# A helical minibinder against tRNA(adenine(34)) deaminase

The surface this binder covers on the tRNA(adenine(34)) deaminase of Peptostreptococcaceae is mostly helical, with aliphatic side chains and tyrosines lying among lysines and arginines.

Target sequence: MDNYNPYFMRLALKNAVKAYYKNEVPVGCVIIRNNEIIAQAYNTKNAEQCVTRHAELIAIEQASKNKGSFILDDCEMYVTLEPCLMCIGAIIQSRIKKLYIGATDETMGSVISKIPIIKDELVYPYKLDYSFKKTISSKILTRFFKKIRKKDKI

Starting binder, 68 residues: SEQKERENAARLERVLDEIVRKIEALNQAINRMKRDGGGDEDEVDSKEDKMVPDMERLLEEQARRARQ

Backbone model:
């Protein structure tokens, strides 16, 4: 059963494009509670020189402050790109009810791609509910990644 | 000035919305080509290759106006 609202993924994509405008990896994230937006974020790793400033972690922090709780079990997350290992750990610990993912990430994705950690039921008693909504071309995002990574090396 | 900052923010918002619409339209077009029995791969690659420069042009214009 799926309560997916494409408006929220569109908003996450808008945040991803904003990240690109600011010379960041183009990932955007939105967290919804009771059909209301309680967090929006995009990557700020380069601007803050901080490896943990991924869209997902920033959004979880905002949502937790907004709700007044670190447990987000009545929230849904929309993210443009499959979360990496670091972010999936935070998503699991926040107990987010549902994760909607706009595109796979074969390089760093940790839901089904590179390290499918959430399939290991022995690690944590919480089982993350997720859906891939292939509504965003992975090739476009991949081209943005390549361009940003070249700027980082120079 | 506070008014200039509001105008820049509103313009950025419109530019971002336009770019998002272009990305969504491209994705829908690609999906239709795949559904119709394997459309022209070179045509798909050409459309994707044009999207990034088009987005960059729009974003560069927004950055230029924000500095004025």
């Amino acid at each position: 059963m799926d309560n997916y609202n494409p408006y929220f993924m569109r908003l996450a994509l808008k945040n991803a494009v904003k990240a690109y405008y600011k010379n960041e990896v183009p990932v955007g994230c939105v967290i919804i509670r009771n059909n209301e937006i309680i967090a929006q974020a995009y990557n700020t790793k380069n601007a803050e020189q901080c490896v943990t400033r991924h869209a997902e972690l920033i959004a979880i922090e905002q949502a937790s402050k907004n709700k007044g709780s670190f447990i987000l079990d009545d929230c849904e997350m929309y993210v443009t790109l499959e979360p990496c290992l670091m972010c999936i750990g935070a998503i699991i610990q926040s107990r987010i009810k549902k994760l909607y993912i706009g595109a796979t990430d074969e390089t760093m994705g940790s839901v089904i791609s590179k390290i499918p950690i959430i399939k290991d039921e022995l690690v944590y008693p919480y089982k993350l509910d997720y859906s891939f909504k292939k509504t965003i071309s992975s090739k476009i995002l991949t081209r943005f990644f390549k361009k940003i990574r070249k700027k980082d090396k120079i | 000035s506070e008014q200039k900052e509001r105008e820049n923010a509103a313009r950025l918002e419109r530019v971002l919305d336009e770019i998002v619409r272009k990305i969504e339209a491209l994705n829908q077009a690609i999906n239709r080509m795949k559904r119709d029995g394997g459309g022209d791969e070179d045509e798909v690659d050409s459309k994707e290759d044009k999207m990034v420069p088009d987005m960059e042009r729009l974003l560069e214009e927004q950055a230029r106006r924000a500095r004025q």

The binder's first helix runs along the target from Arg10 to Tyr21 and reaches the loop at Thr135. Its second helix spans the target's Lys139, Arg143, Tyr20 and Tyr21. All structures and outcomes here come from computation, and none is measured. Each mutant is made from, and compared with, the incumbent, the best design so far.

## Val20Trp

Val20Trp is predicted to weaken binding greatly. In the first helix, the valine nestles against the target's Arg10, Leu13 and Lys14. The mutant cannot be placed reliably on the target, which suggests that an indole is too bulky for this spot.

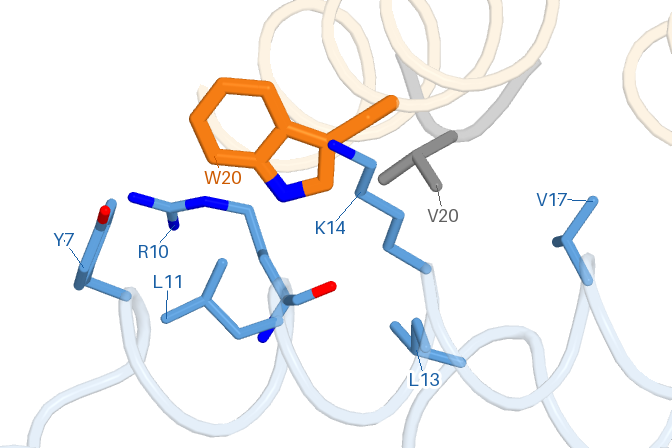
Val20Trp is shown with the old side chain gray, the new one orange, and target residues, including Arg10, Leu13 and Lys14, blue. In every panel, a dashed line is a polar contact in that particular model; the text counts only contacts that most of the models share.

## Leu26Lys

With Leu26Lys, predicted affinity falls sharply. The leucine, late in the first helix, rests against the target's Ile140, whereas the lysine mutant has no dependable bound structure. Burying a charge beside an isoleucine is probably costly.

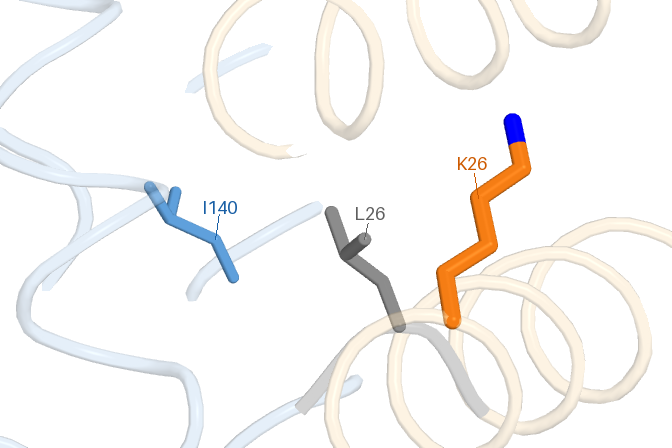
Leu26Lys is shown beside the target's Ile140.

## Glu13Gln

The Glu13Gln mutant comes out far behind in the prediction. The first-helix glutamate forms a salt bridge with the target's Lys14, and without it the binder's placement is uncertain. Glutamine is nearly the same size, so the lost charge is the likely cause.

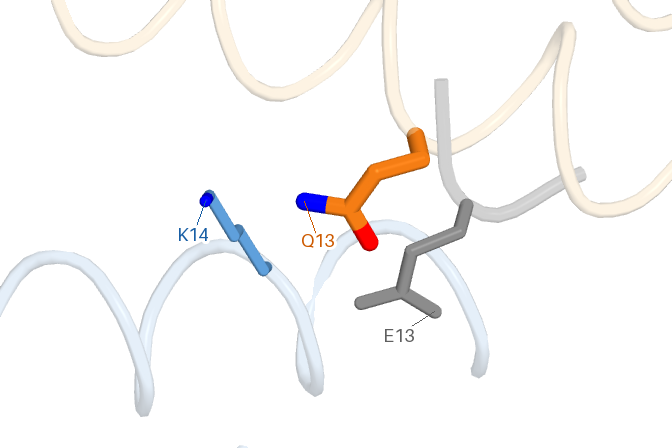
Glu13Gln appears with the target's Lys14.

## Leu16Arg

Leu16Arg is expected to give a much weaker binder. This first-helix leucine lies among the target's Lys14, Val17 and Lys18. No trustworthy complex emerges with arginine, which plausibly spoils a nonpolar contact while bringing positive charge close to the lysines.

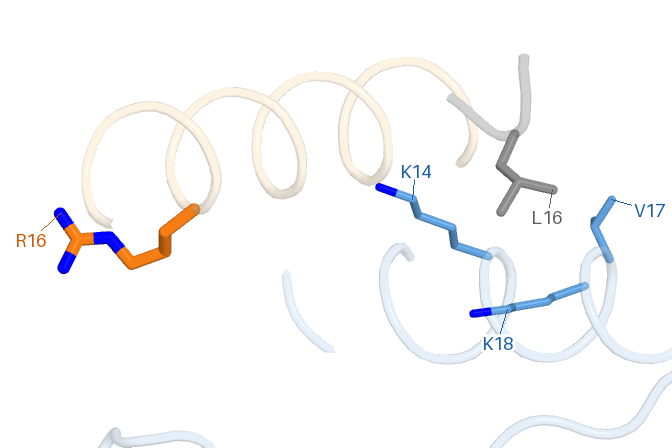
Leu16Arg is laid onto the incumbent's pose, near the target's Lys14, Val17 and Lys18.

## Glu48Trp

Predicted affinity is far lower with Glu48Trp. From the second helix, the glutamate hydrogen-bonds to the target's Ser137 and lies against Lys139 in a salt bridge. The mutant's binding mode is unresolved, and either the missing charge or the added bulk could be responsible.

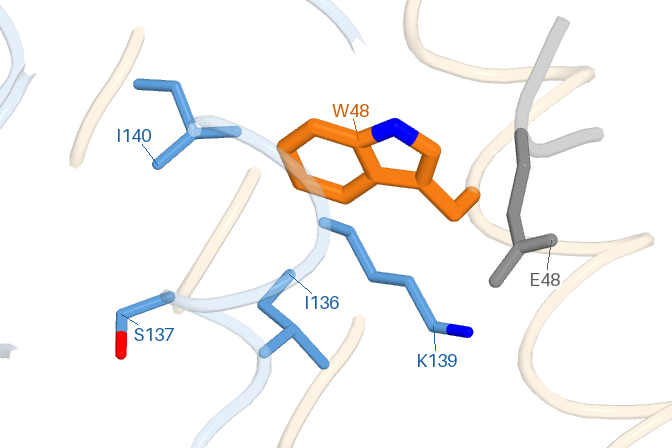
Glu48Trp is drawn with the target's Ile136, Ser137, Lys139 and Ile140.

## Ala63Val

Ala63Val lowers predicted affinity steeply. The alanine, near the end of the second helix, only grazes the target's Tyr21, yet the mutant finds no convincing position. So faint a contact does not explain the loss, though valine's lower helix propensity may contribute.

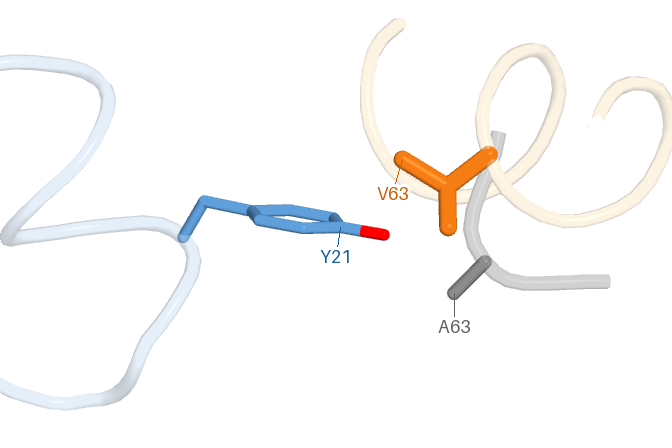
Ala63Val is overlaid on the incumbent's pose, beside the target's Tyr21.

## Ile23Phe

Ile23Phe comes out behind in the prediction. The first-helix isoleucine touches the target's Leu13, while phenylalanine meets Ile136, Lys139 and Ile140 instead, and the binder shifts. Its Asp17 gains a salt bridge to the target's Arg10, but its Leu12 leaves the target's Tyr21, and hydrogen bonds from Asn27 to the target's Thr135 backbone and from Glu48 to the target's Ser137 disappear. The ring seems to find room at the expense of the wider fit.

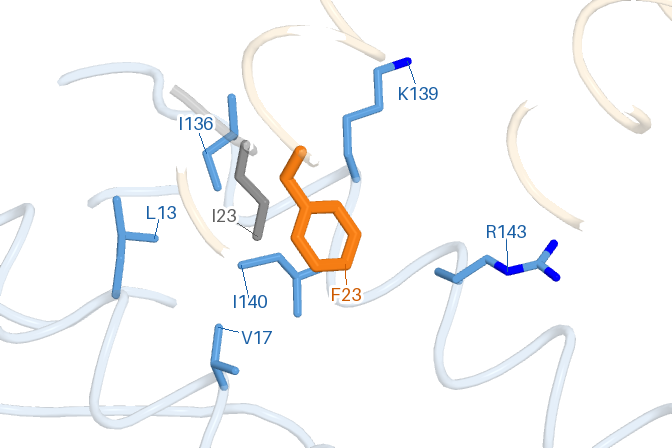
Ile23Phe is shown among target residues including Leu13, Ile136, Lys139 and Ile140.

## Met51Val

Met51Val is predicted to strengthen binding, and the mutant becomes the incumbent. In the second helix, methionine merely brushes the target's Ile140, whereas valine sits against Ile136. The binder's Ile23, Val52 and Met55 gain contact with the target's Ile136, Lys139 and Ile140, respectively. Ile23 gives up the target's Leu13, and the same hydrogen bonds are lost as with Ile23Phe. A compact side chain may let the nonpolar faces settle together well enough to outweigh those losses.

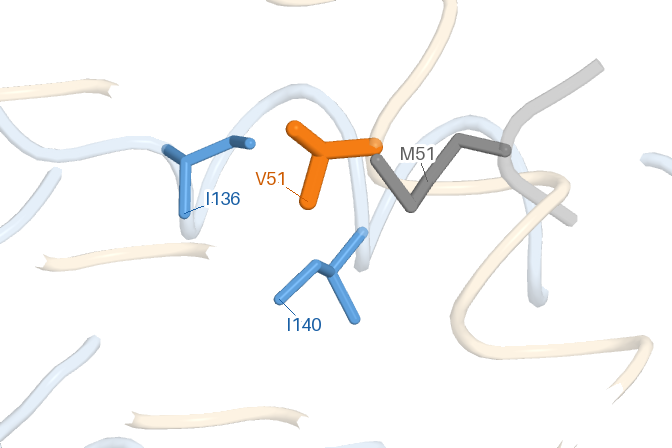
Met51Val appears with the target's Ile136 and Ile140.

## Leu16Asp

Predicted affinity falls a long way with Leu16Asp. Aspartate might seem a good partner for the target's Lys14 and Lys18, but the mutant has no reliable docked arrangement. Since both charges fare badly here, leucine's nonpolar contact with the target's Val17 and the lysine stems is probably what matters.

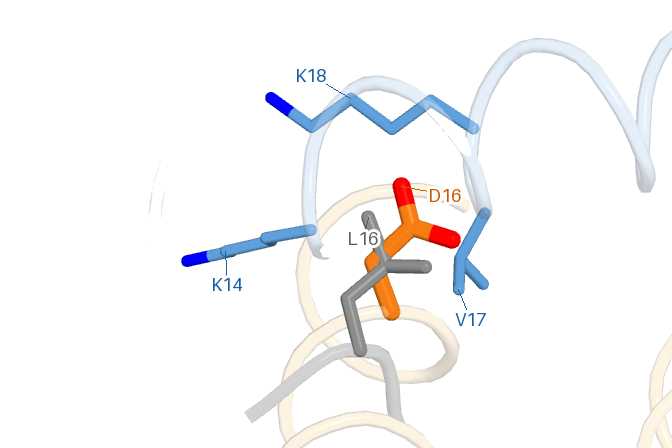
Leu16Asp is drawn with the target's Lys14, Val17 and Lys18.

## Lys47Arg

The Lys47Arg mutant comes out ahead in the prediction, so Arg47 is carried forward with Val51. Neither lysine nor arginine at this second-helix position keeps a lasting hold on the target, and the contacts leave the gain unexplained.

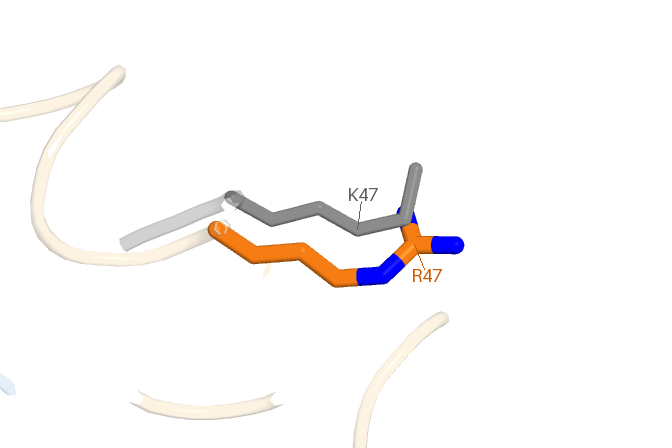
Lys47Arg is shown with no target residue near enough to draw.

## Asp45Phe

Asp45Phe is expected to make a weaker binder. The second-helix aspartate lies against the target's Lys139 and pairs with its charge, while phenylalanine finds no stable partner. The binder's Asp49 also loses its salt bridge to that lysine, and Glu48 leaves the target's Ile136, although Val52 gains the target's Ile140. Acidic neighbours appear to suit the lysine better than a ring does.

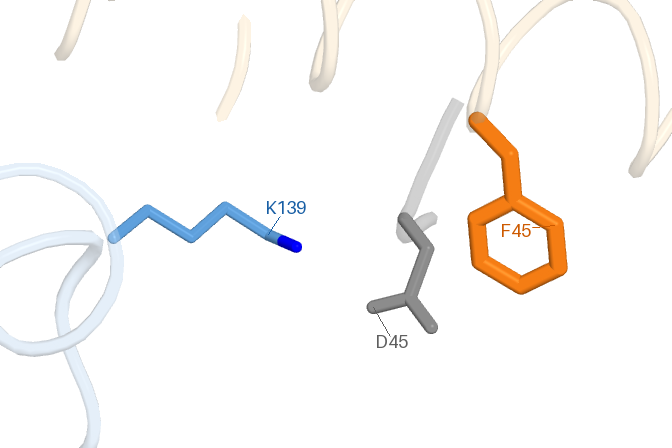
Asp45Phe is shown beside the target's Lys139.

## Glu24Lys

Glu24Lys is predicted to weaken binding severely. The first-helix glutamate rests along the target's Arg10 in a salt bridge. Reversing the charge presumably turns attraction into repulsion, and the mutant cannot be positioned with confidence.

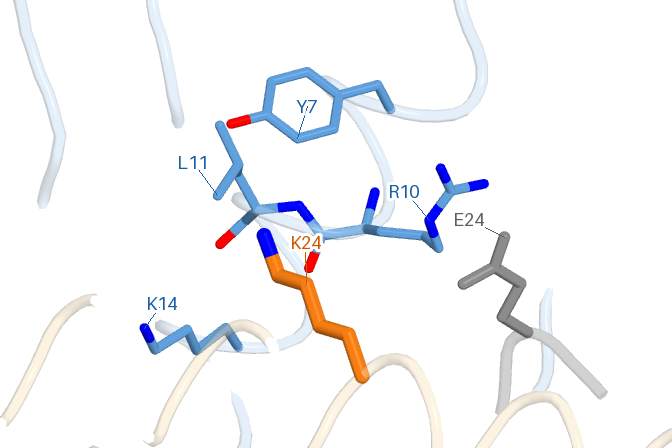
Glu24Lys is laid onto the incumbent's pose, with the target's Tyr7, Arg10, Leu11 and Lys14.

## Asp17Asn

With Asp17Asn, predicted affinity is much lower. One helical turn from the binder's Glu13, the aspartate also forms a salt bridge with the target's Lys14. Its neutral counterpart leaves the complex ill defined, again pointing to a need for negative charge around this lysine.

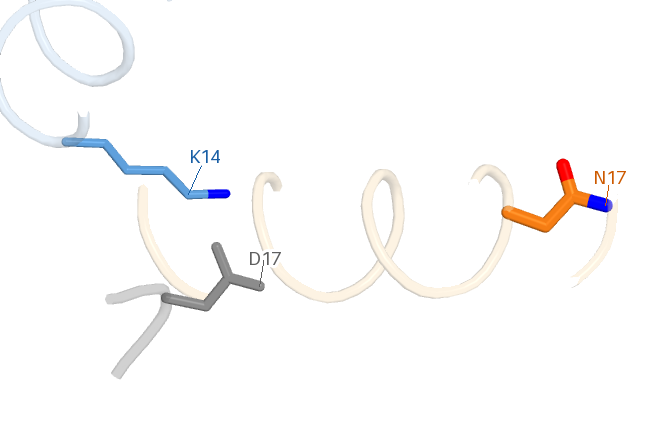
Asp17Asn appears with the target's Lys14.

## Val20Trp revisited

On the incumbent carrying Met51Val + Lys47Arg, Val20Trp again comes out far behind in the prediction. Valine here touches the target's Arg10 and Lys14. The tryptophan can now be placed, keeping Lys14 but exchanging Arg10 for the target's Tyr7 and Leu11. Meanwhile the binder's Glu13 loses its salt bridge to Lys14, and its Ile23 parts from the target's Ile136. The large ring apparently disturbs the interface on both sides.

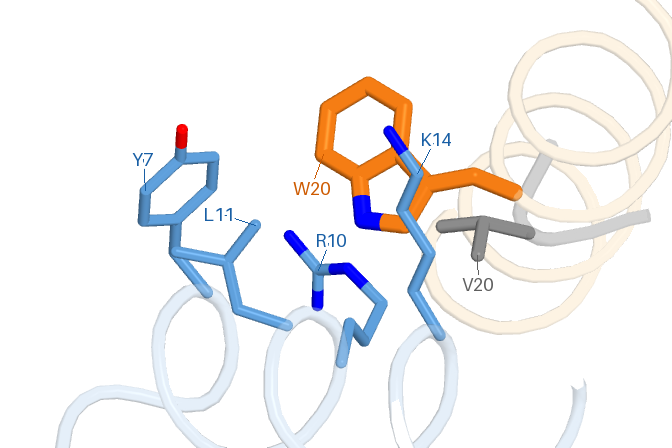
Val20Trp is drawn with the target's Tyr7, Arg10, Leu11 and Lys14.

## Asn27Glu

Predicted affinity rises with Asn27Glu, which joins the incumbent's mutations. By this stage the asparagine, late in the first helix, has no persistent partner on the target. Glutamate lies against the target's Arg10 and forms a salt bridge, while the binder's Ile23 regains the target's Leu13. Arginine's broad guanidinium group can engage several carboxylates, so Glu27 probably reinforces the binder's Glu24.

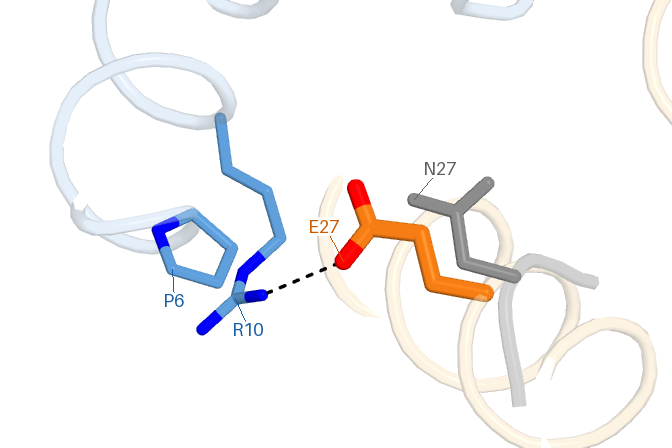
Asn27Glu is shown with the target's Pro6 and Arg10.

## Ser46Arg

Ser46Arg leaves predicted affinity essentially unchanged, and the incumbent keeps its serine. Neither side chain at this second-helix position engages the target consistently, which may be why the extra size and charge are tolerated.

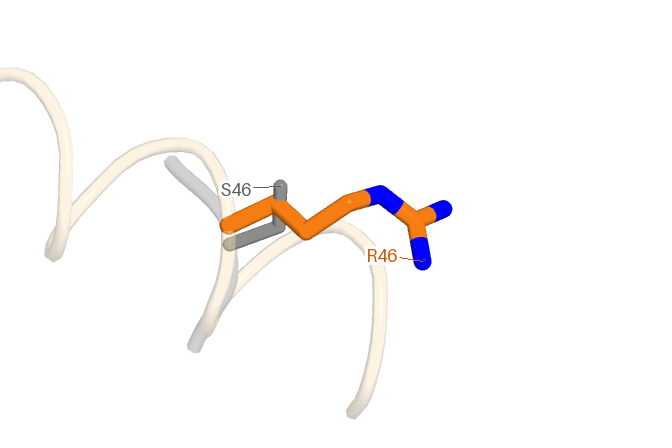
Ser46Arg appears alone, with no target residue close enough to draw.

## Glu27Leu

The Glu27Leu mutant is expected to be a far weaker binder. Leucine gives up the salt bridge and packing with the target's Arg10 and only skims Thr135. The binder's Glu48 also switches its salt bridge from the target's Lys134 to Lys139. The result supports the inference that position 27 contributes through its charge.

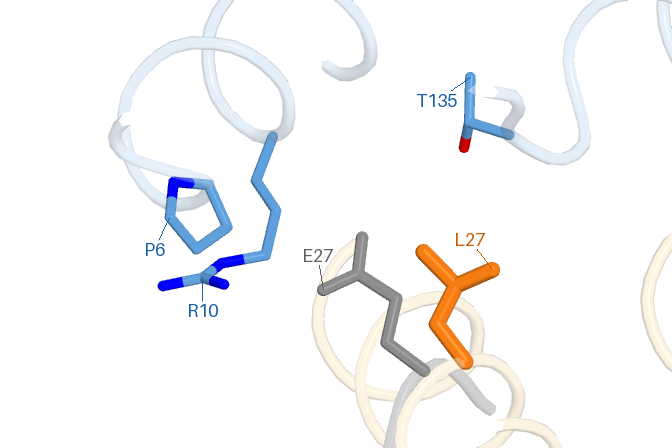
Glu27Leu is drawn with the target's Pro6, Arg10 and Thr135.

## Asn27Glu + Lys47Arg + Met51Val

The best design in the series carries Asn27Glu + Lys47Arg + Met51Val. Its predicted affinity is far higher than that of the starting binder, and its interface is modelled with confidence.

Final sequence: SEQKERENAARLERVLDEIVRKIEALEQAINRMKRDGGGDEDEVDSREDKVVPDMERLLEEQARRARQ

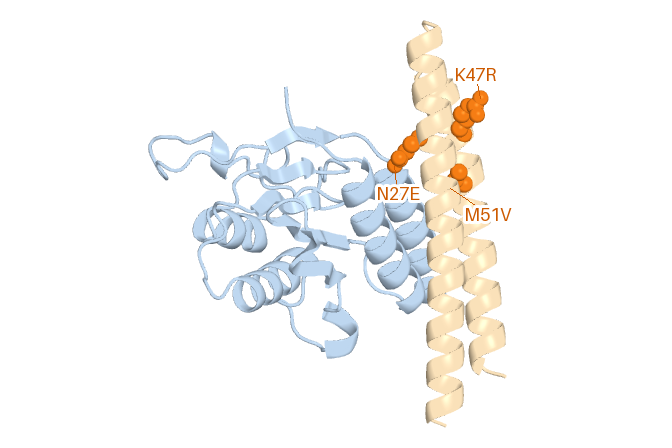
The whole final complex shows the target in pale blue and the binder in pale orange, with side chains that differ from the start as orange spheres.

## What the target wants from a binder

The predictions favor a close-fitting nonpolar core bordered by acids. In the core, the binder's Leu16 covers the target's Val17, while Ile23, Leu26 and Val51 gather around the target's Ile136. Aliphatic side chains suit these positions, and compact valine is preferred over the larger residues tried at 20 and 51. The binder's Leu12, Ile19, Val52, Met55 and Leu59 extend this face, though no mutant tests them.

At the border, the predictions favor carboxylates at binder positions 13 and 17 for the target's Lys14, at 24 and 27 for its Arg10, and at 45 and 48 near its Lys134 and Lys139. Arginine is preferred to lysine at binder position 47, for no evident structural reason.

They disfavor charges at binder positions 16 and 26, aromatic rings at 20, 23, 45 and 48, and valine in place of Ala63. They also disfavor neutralizing or reversing the acids that face the target's Arg10 and Lys14, even when an amide preserves the shape.